# Mutating a nanobody against a bacterial Nudix hydrolase domain

Our target is a bacterial Nudix hydrolase domain-containing protein: MFEYSAGGVAMREGSVLLIRTHDAKGRTVWGFPKGKLHAGETAQQAAVREVEEETGWRCRIETELPNSEYWFQRKGQRVKKTVRWFRMTPVELAGETDGEVDEVAWVPIGEALGRLTYDTDRDHLKQASGAGAADAG

Our starting nanobody, numbered sequentially rather than by an antibody scheme: EVQLVESGGGLVQPGGSLRLSCVGSGRLFRYMNVGWYRQAPGQEPEFLARITRRGSAYYADSVKGRFTISRDLAKSTVYLQMDYLKPEDTAVYYCNAERSQFDDEAWGQGTQVTVSS

The two are predicted to dock like this:
């Protein structure tokens, strides 16, 4: 069984857009916005939509980053989940955050590495930062 | 653990209305997005509507204008108001609760809606 999501790493001038949520035990989790594709959506469309829904920021995709893939169990069936990730640039603050997000923050990249909760998100940030640094330089 | 119980299904004539309820238990329910899906025999499940923690609603084109999703956080309940029902709306209706940042989700056992003259 396969499941697909898309997410965004939005960056501006040395900062990255993070969201704060909480896990099942109420523990704080800092990460990047992502969500499942809707019927008929491309991964690019889903990523832009999810970033706007979770953060309020309308963004434009710059490039695709390496995807993440992992397995989990749902009702005794193995599910392979693929998350397609995109580096983005903010266009405008188009609304307020909605959904499960408790906080939205632009965080300097150096600080963001320590603030992110999961190593996989640190990898996404490094990949986005490496791509951006190469492009800028 | 989040558990969901649907109710409000039944037999209704074409053009009629029903209001489905999805009662959630567990501490995480208030943080979850809640959606309604339906499945008729021999068909794939169909997304109908979703409501976020903060009350933003999204609808499939097939039900836009006829169905309204709403949420009462104090009662831990999500509602699906279904108006102008058609025979094609006949299905088992399920609620689902999920968080987009995590893989956990919950499903109810479903409630039958039958639209027949």
């Amino acid at each position: 069984m396969f499941e697909y999501s898309a997410g965004g790493v939005a960056m501006r001038e040395g900062s990255v857009l993070l969201i704060r949520t909480h896990d099942a035990k109420g523990r704080t989790v800092w990460g990047f916005p992502k969500g499942k594709l809707h019927a008929g959506e491309t991964a690019q469309q889903a990523a832009v939509r999810e970033v706007e829904e979770e953060t309020g920021w309308r963004c434009r995709i710059e490039t695709e980053l390496p995807n993440s893939e992992y397995w989990f169990q749902r009702k005794g069936q193995r599910v392979k989940k693929t998350v397609r990730w995109f580096r983005m640039t903010p266009v405008e603050l188009a609304g307020e955050t909605d959904g499960e997000v408790d906080e939205v923050a632009w965080v300097p990249i150096g600080e963001a590495l320590g603030r992110l909760t999961y190593d996989t998100d640190r990898d996404h940030l490094k990949q986005a930062s490496g791509a951006g640094a190469a492009d800028a330089g | 653990e989040v558990q969901l119980v649907e109710s409000g299904g039944g037999l209704v004539q074409p053009g009629g209305s029903l209001r489905l309820s999805c009662v959630g238990s567990g501490r995480l329910f208030r943080y979850m997005n809640v959606g309604w899906y339906r499945q008729a025999p021999g068909q794939e499940p169909e997304f109908l509507a979703r409501i976020t923690r903060r009350g933003s609603a999204y609808y499939a084109d097939s039900v836009k204008g006829r169905f309204t999703i709403s949420r009462d956080l104090a009662k831990s309940t999500v509602y699906l108001q279904m108006d102008y029902l058609k025979p094609e709306d006949t299905a088992v209706y399920y609620c689902n609760a999920e968080r987009s940042q995590f893989d956990d989700e919950a499903w109810g056992q479903g409630t039958q809606v039958t639209v027949s003259s």

The structures and binding effects here are model predictions, so experiments could tell a different story.

## F102M

We begin in the binder's CDR3, where F102 rests against target H22, D23 and V29. The F102M mutant is predicted to bind less avidly than the running best, our starting sequence. Methionine keeps D23 and V29 but loses H22, so a broad ring probably covers this patch better.

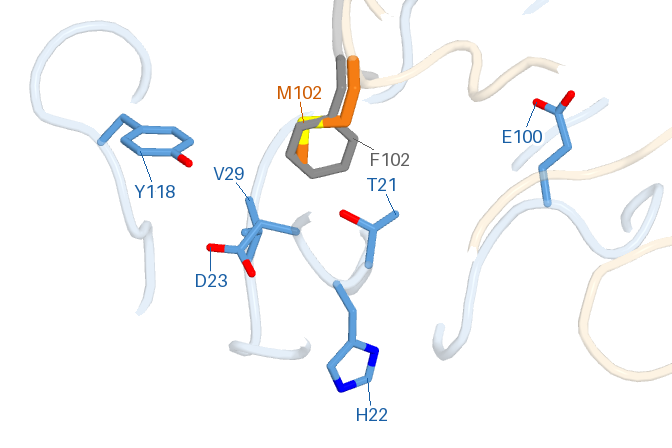
F102M near target H22, D23 and V29, with the old side chain gray, the new one orange and target residues blue. The close-ups each come from a single predicted structure, whose polar contacts are dashed; the text follows the consensus of the predictions, so the two can differ.

## Y58F

In CDR2, Y58 hydrogen-bonds to target E53, and Y58F removes its hydroxyl. Predicted affinity stands about level with the running best. Phenylalanine only grazes E53, suggesting that the bond contributes little.

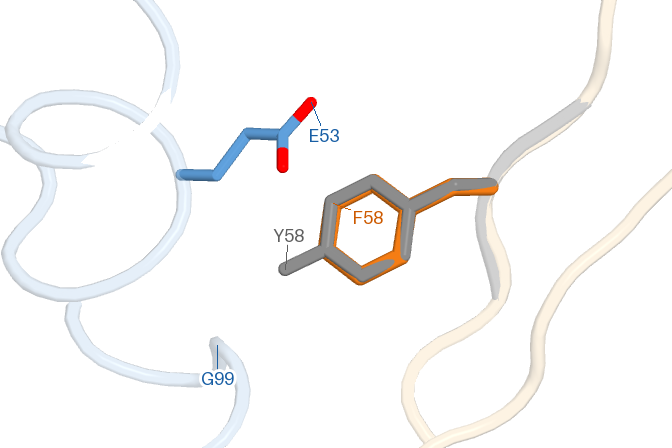
Y58F near target E53 and G99, with the old binder laid onto the new pose.

## R99F

R99, in CDR3, hydrogen-bonds to the backbone of target H22 and lies against D23 and E100. If R99F is introduced, the predicted verdict is impairment. The model cannot place this variant reliably. Plausibly, these acidic surroundings prefer a positive hydrogen-bond donor to a nonpolar ring.

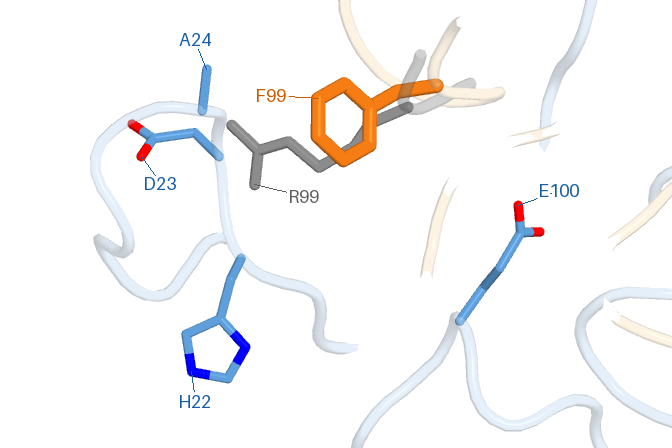
R99F with target H22, D23, A24 and E100.

## R54H and S100K

CDR2's R54 leans on target D98, while CDR3's S100 hydrogen-bonds to target E54 and E100. The double mutant is expected to bind less avidly than the running best. Histidine bonds to target D102, and lysine forms salt bridges with target E50, E53, D98 and E100, though it approaches positive R49. New salt bridges evidently guarantee nothing, and we cannot say which mutation is responsible.

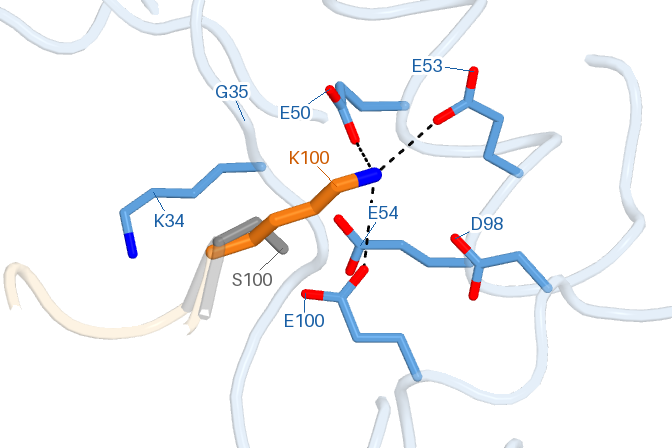
S100K among target E50, E53, E54, D98 and E100.

## D103V

D103, in CDR3, touches target Y70 and F72, hydrogen-bonds to Y70 and pairs with K81, but sits near negative E3. Computed affinity after D103V stands roughly level with the running best. Valine retains only the Y70 packing. Relief from E3, or new contacts from binder Y94 and W107, may offset the losses.

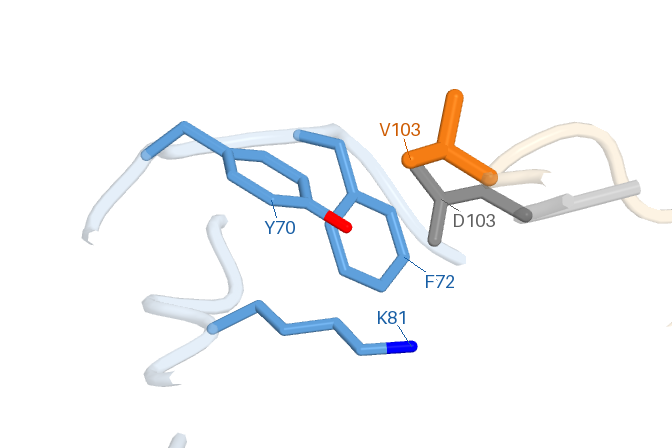
D103V with target Y70, F72 and K81.

## Y58A

Now we remove the whole ring of binder Y58, along with its bond to target E53. With Y58A, the predicted verdict is essentially no change. Alanine makes no lasting contact, so this side chain looks dispensable.

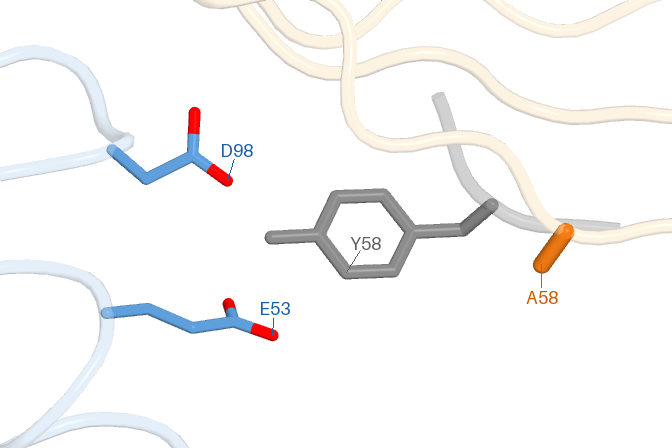
Y58A near target E53 and D98.

## D103E

D103E lengthens the binder's acid beside target Y70, F72 and K81. This mutant should bind less avidly than the running best, the model predicts. Glutamate keeps the same contacts, so they do not explain the drop.

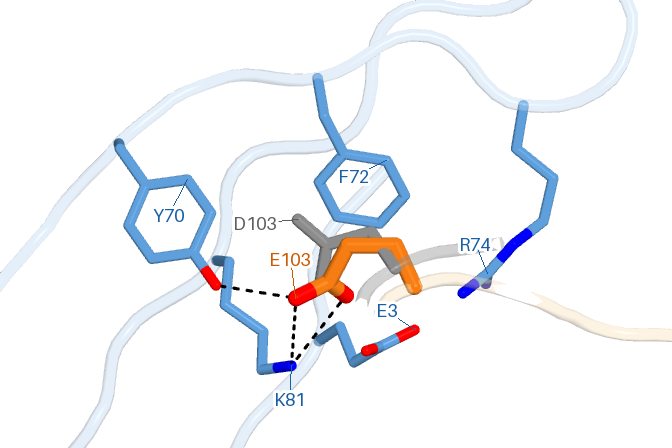
D103E with target E3, Y70, F72 and K81.

## S100D and Q101N

Binder S100 bonds to target E54 and E100. Its neighbor Q101 touches target I19 and P33 and bonds to K34 and E100. Predicted affinity after both mutations stands about level with the running best. Aspartate meets target G35 amid repelling glutamates, while asparagine keeps the K34 bonds and adds one to E54. Perhaps compact residues fit even when their charge is awkward.

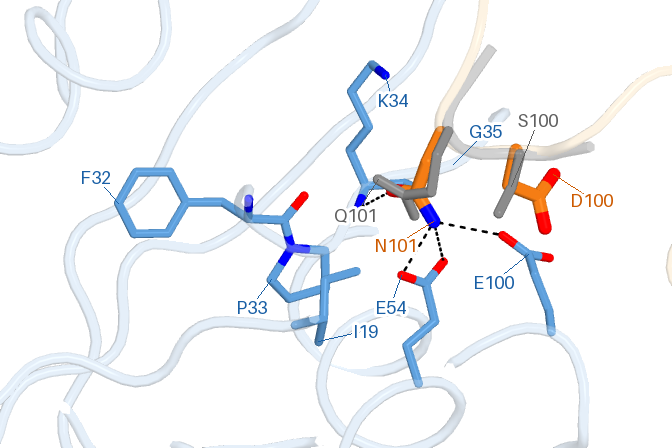
S100D and Q101N with target I19, P33, K34, G35, E54 and E100.

## R53Y and S100L

CDR2's R53 lies against target G99 and E100, and binder S100 bonds to target E54 and E100. If R53Y and S100L are introduced, the predicted verdict is severe impairment. No trustworthy complex emerges. Lost positive charge or nonpolar bulk among acids could be responsible.

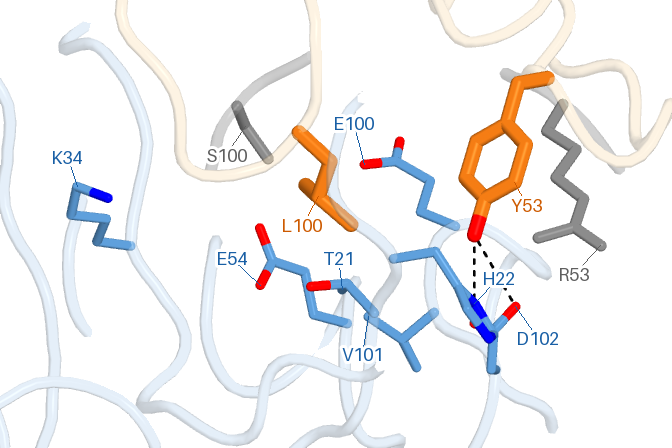
R53Y and S100L near target K34, E54 and E100.

## S100Y

Here binder S100, the partner of target E54 and E100, changes alone. The S100Y mutant is expected to bind far less avidly than the running best. Its placement is uncertain, but this single mutation does implicate position 100, which probably lacks room for a ring.

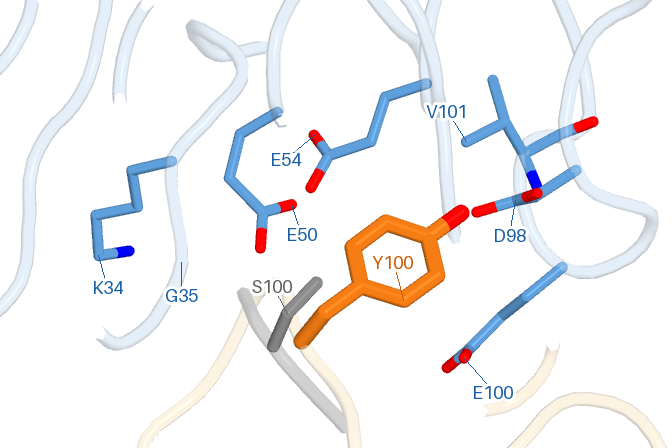
S100Y with target K34, G35, E50, E54 and E100.

## R99N and Q101Y

Binder R99 bonds to the backbone of target H22, and binder Q101 to that of K34. Computed affinity after R99N and Q101Y stands far below the running best. The model finds no convincing arrangement. Disturbing both backbone attachments may unseat CDR3, though we cannot separate the effects.

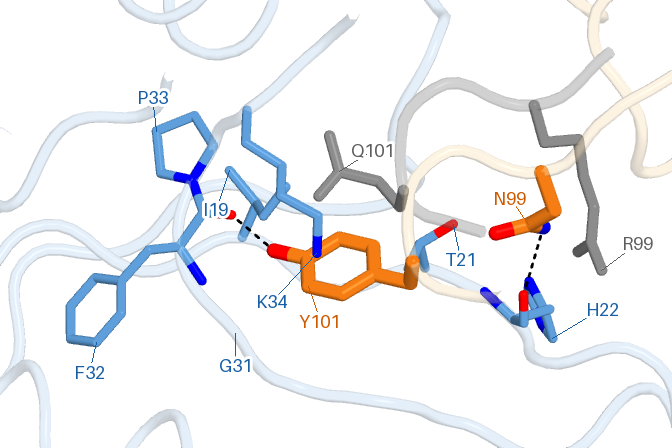
R99N and Q101Y near target I19, H22, P33 and K34.

## L28F and N33K

In CDR1, L28 touches target A24, while N33 has no stable partner. If L28F and N33K are introduced, the predicted verdict is improvement, and this variant becomes the running best. Phenylalanine settles against target H22 and D23. Lysine, despite nearby R49, forms salt bridges with E50, E53 and E54 on the target's helix. Both packing and charge pairing plausibly help.

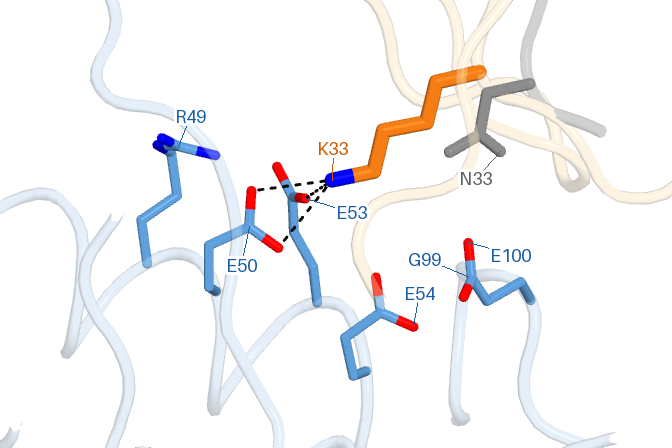
N33K with target R49, E50, E53 and E54.

## S56R

CDR2's S56 hydrogen-bonds to target D98. The S56R mutant is predicted to bind more avidly than the running best, so we carry it forward. Arginine turns that contact into a salt bridge, which likely suits this acidic loop better.

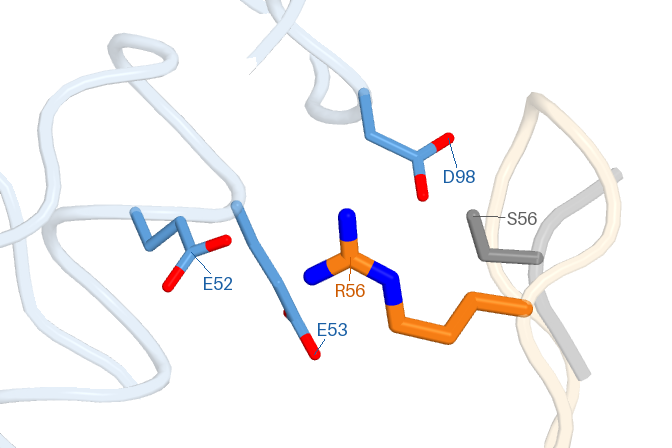
S56R with target E52, E53 and D98.

## T52I and S100K

CDR2's T52 touches and hydrogen-bonds to target D98, while binder S100 now bonds only through its backbone, to target E100. Predicted affinity after T52I and S100K stands far below the running best. We get no dependable structure. The lysine might compete with binder K33 for the same acids, but isoleucine could also contribute.

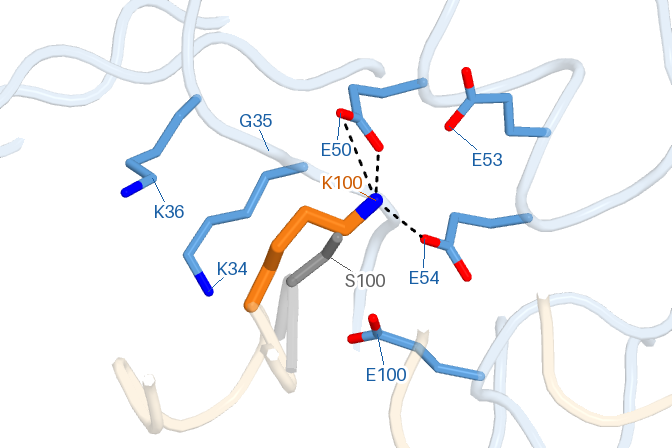
S100K near target K34, E50, E53, E54 and E100.

## S100Q and D103Y

Binder S100 holds target E100 through its backbone, and binder D103 engages target Y70, F72, R74 and K81. If both mutations are introduced, the predicted verdict is severe impairment. The binding geometry is unresolved. Crowding at position 100 is plausible, though the tyrosine may share responsibility.

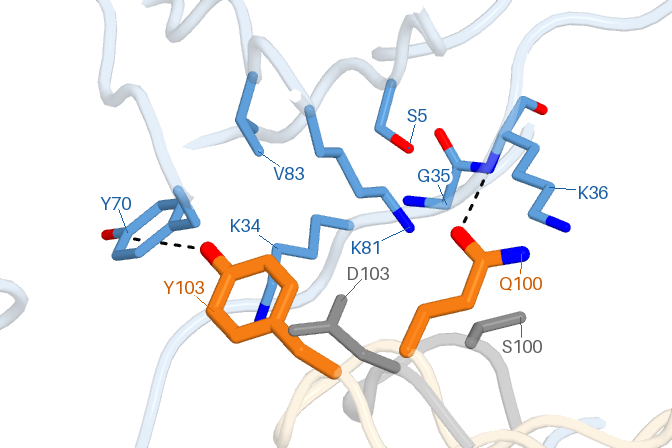
S100Q and D103Y near target K34, G35, Y70 and K81.

## R27Y and D103Y

CDR1's R27 has no regular target contact, whereas binder D103 has its network around target Y70 and K81. The double mutant is expected to bind less avidly than the running best. Y27 merely brushes target H22, and Y103 keeps only the Y70 packing. Valine gives up the K81 salt bridge without a predicted cost, so tyrosine's bulk or the lost arginine seems a likelier cause.

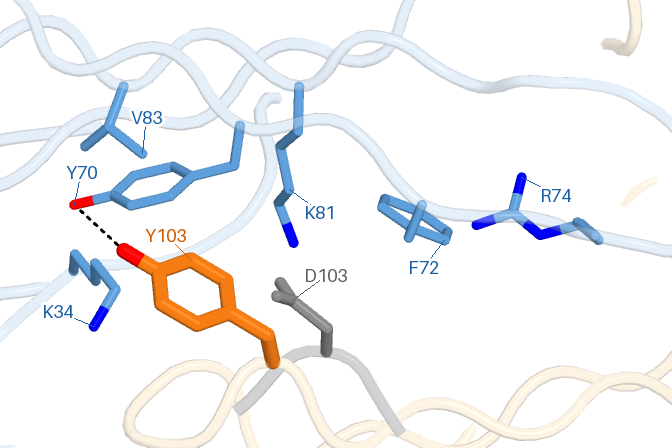
D103Y with target Y70, F72, R74 and K81.

## Y58E and F102V

Binder Y58 now lies against target H38, R49 and E53, and binder F102 against T21, H22, D23 and V29. Computed affinity after Y58E and F102V stands below the running best. Glutamate faces the like charge of E53, and valine loses T21 and H22, echoing methionine. Either could account for the decline.

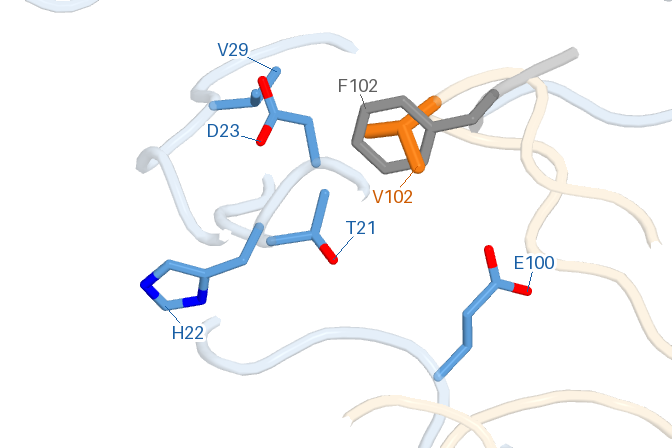
F102V with target T21, H22, D23 and V29.

## T52L and G55Y

In CDR2, T52 bonds to target D98, which G55 scarcely reaches. If T52L and G55Y are introduced, the predicted verdict is improvement, and we keep both. Leucine rests against target E53 and D98. Tyrosine bonds to the backbone of target E96 and lies on D98, which gains backbone bonds from binder Y55 and R53. This closer fit probably outweighs losing the threonine's bond and binder K33's salt bridge to target E54.

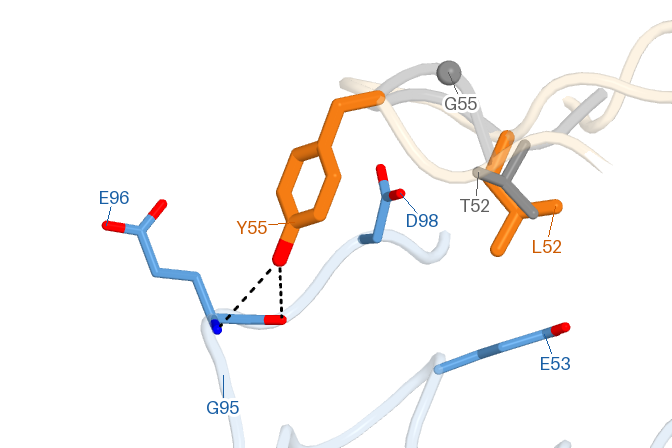
T52L and G55Y with target E53, G95, E96 and D98.

## The overall best design

The best design carries L28F, N33K, T52L, G55Y and S56R. It is predicted to bind far better than the start, with a confidently modelled interface.

Its sequence: EVQLVESGGGLVQPGGSLRLSCVGSGRFFRYMKVGWYRQAPGQEPEFLARILRRYRAYYADSVKGRFTISRDLAKSTVYLQMDYLKPEDTAVYYCNAERSQFDDEAWGQGTQVTVSS

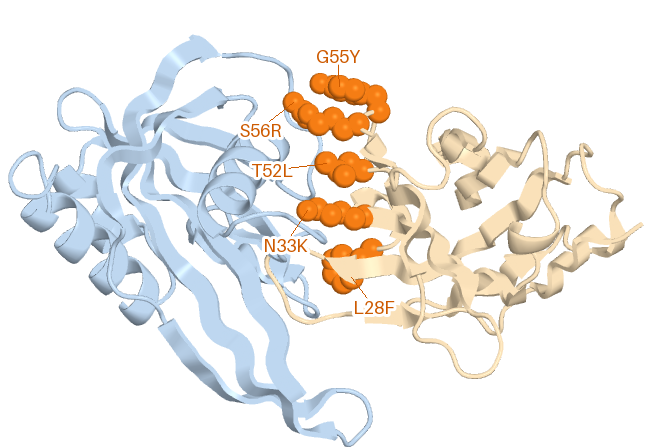
The whole complex, with the target pale blue, the binder pale orange and the changed side chains as orange spheres.

## What this target wants

The predictions favor positive side chains aimed at the target's acids: arginine at binder position 56 for D98, and lysine at 33 for E50 and E53, the latter tested only together with phenylalanine at 28 beside target H22. They also favor leucine at 52 and tyrosine at 55 as a pair, fitting CDR2 around the target's E96 to D98 loop.

In CDR3, they favor keeping arginine at 99 for the target's H22 backbone, a small residue at 100, an amide at 101 near target K34, and phenylalanine at 102 against target H22, D23 and V29. Position 103 accepts aspartate or valine, and 58 tolerates phenylalanine or alanine.

They argue against glutamate at 103 and, with evidence only from paired mutations, against tyrosine there and an acid at 58. Above all, they disfavor bulk at binder position 100, where every variant with a large side chain loses predicted affinity.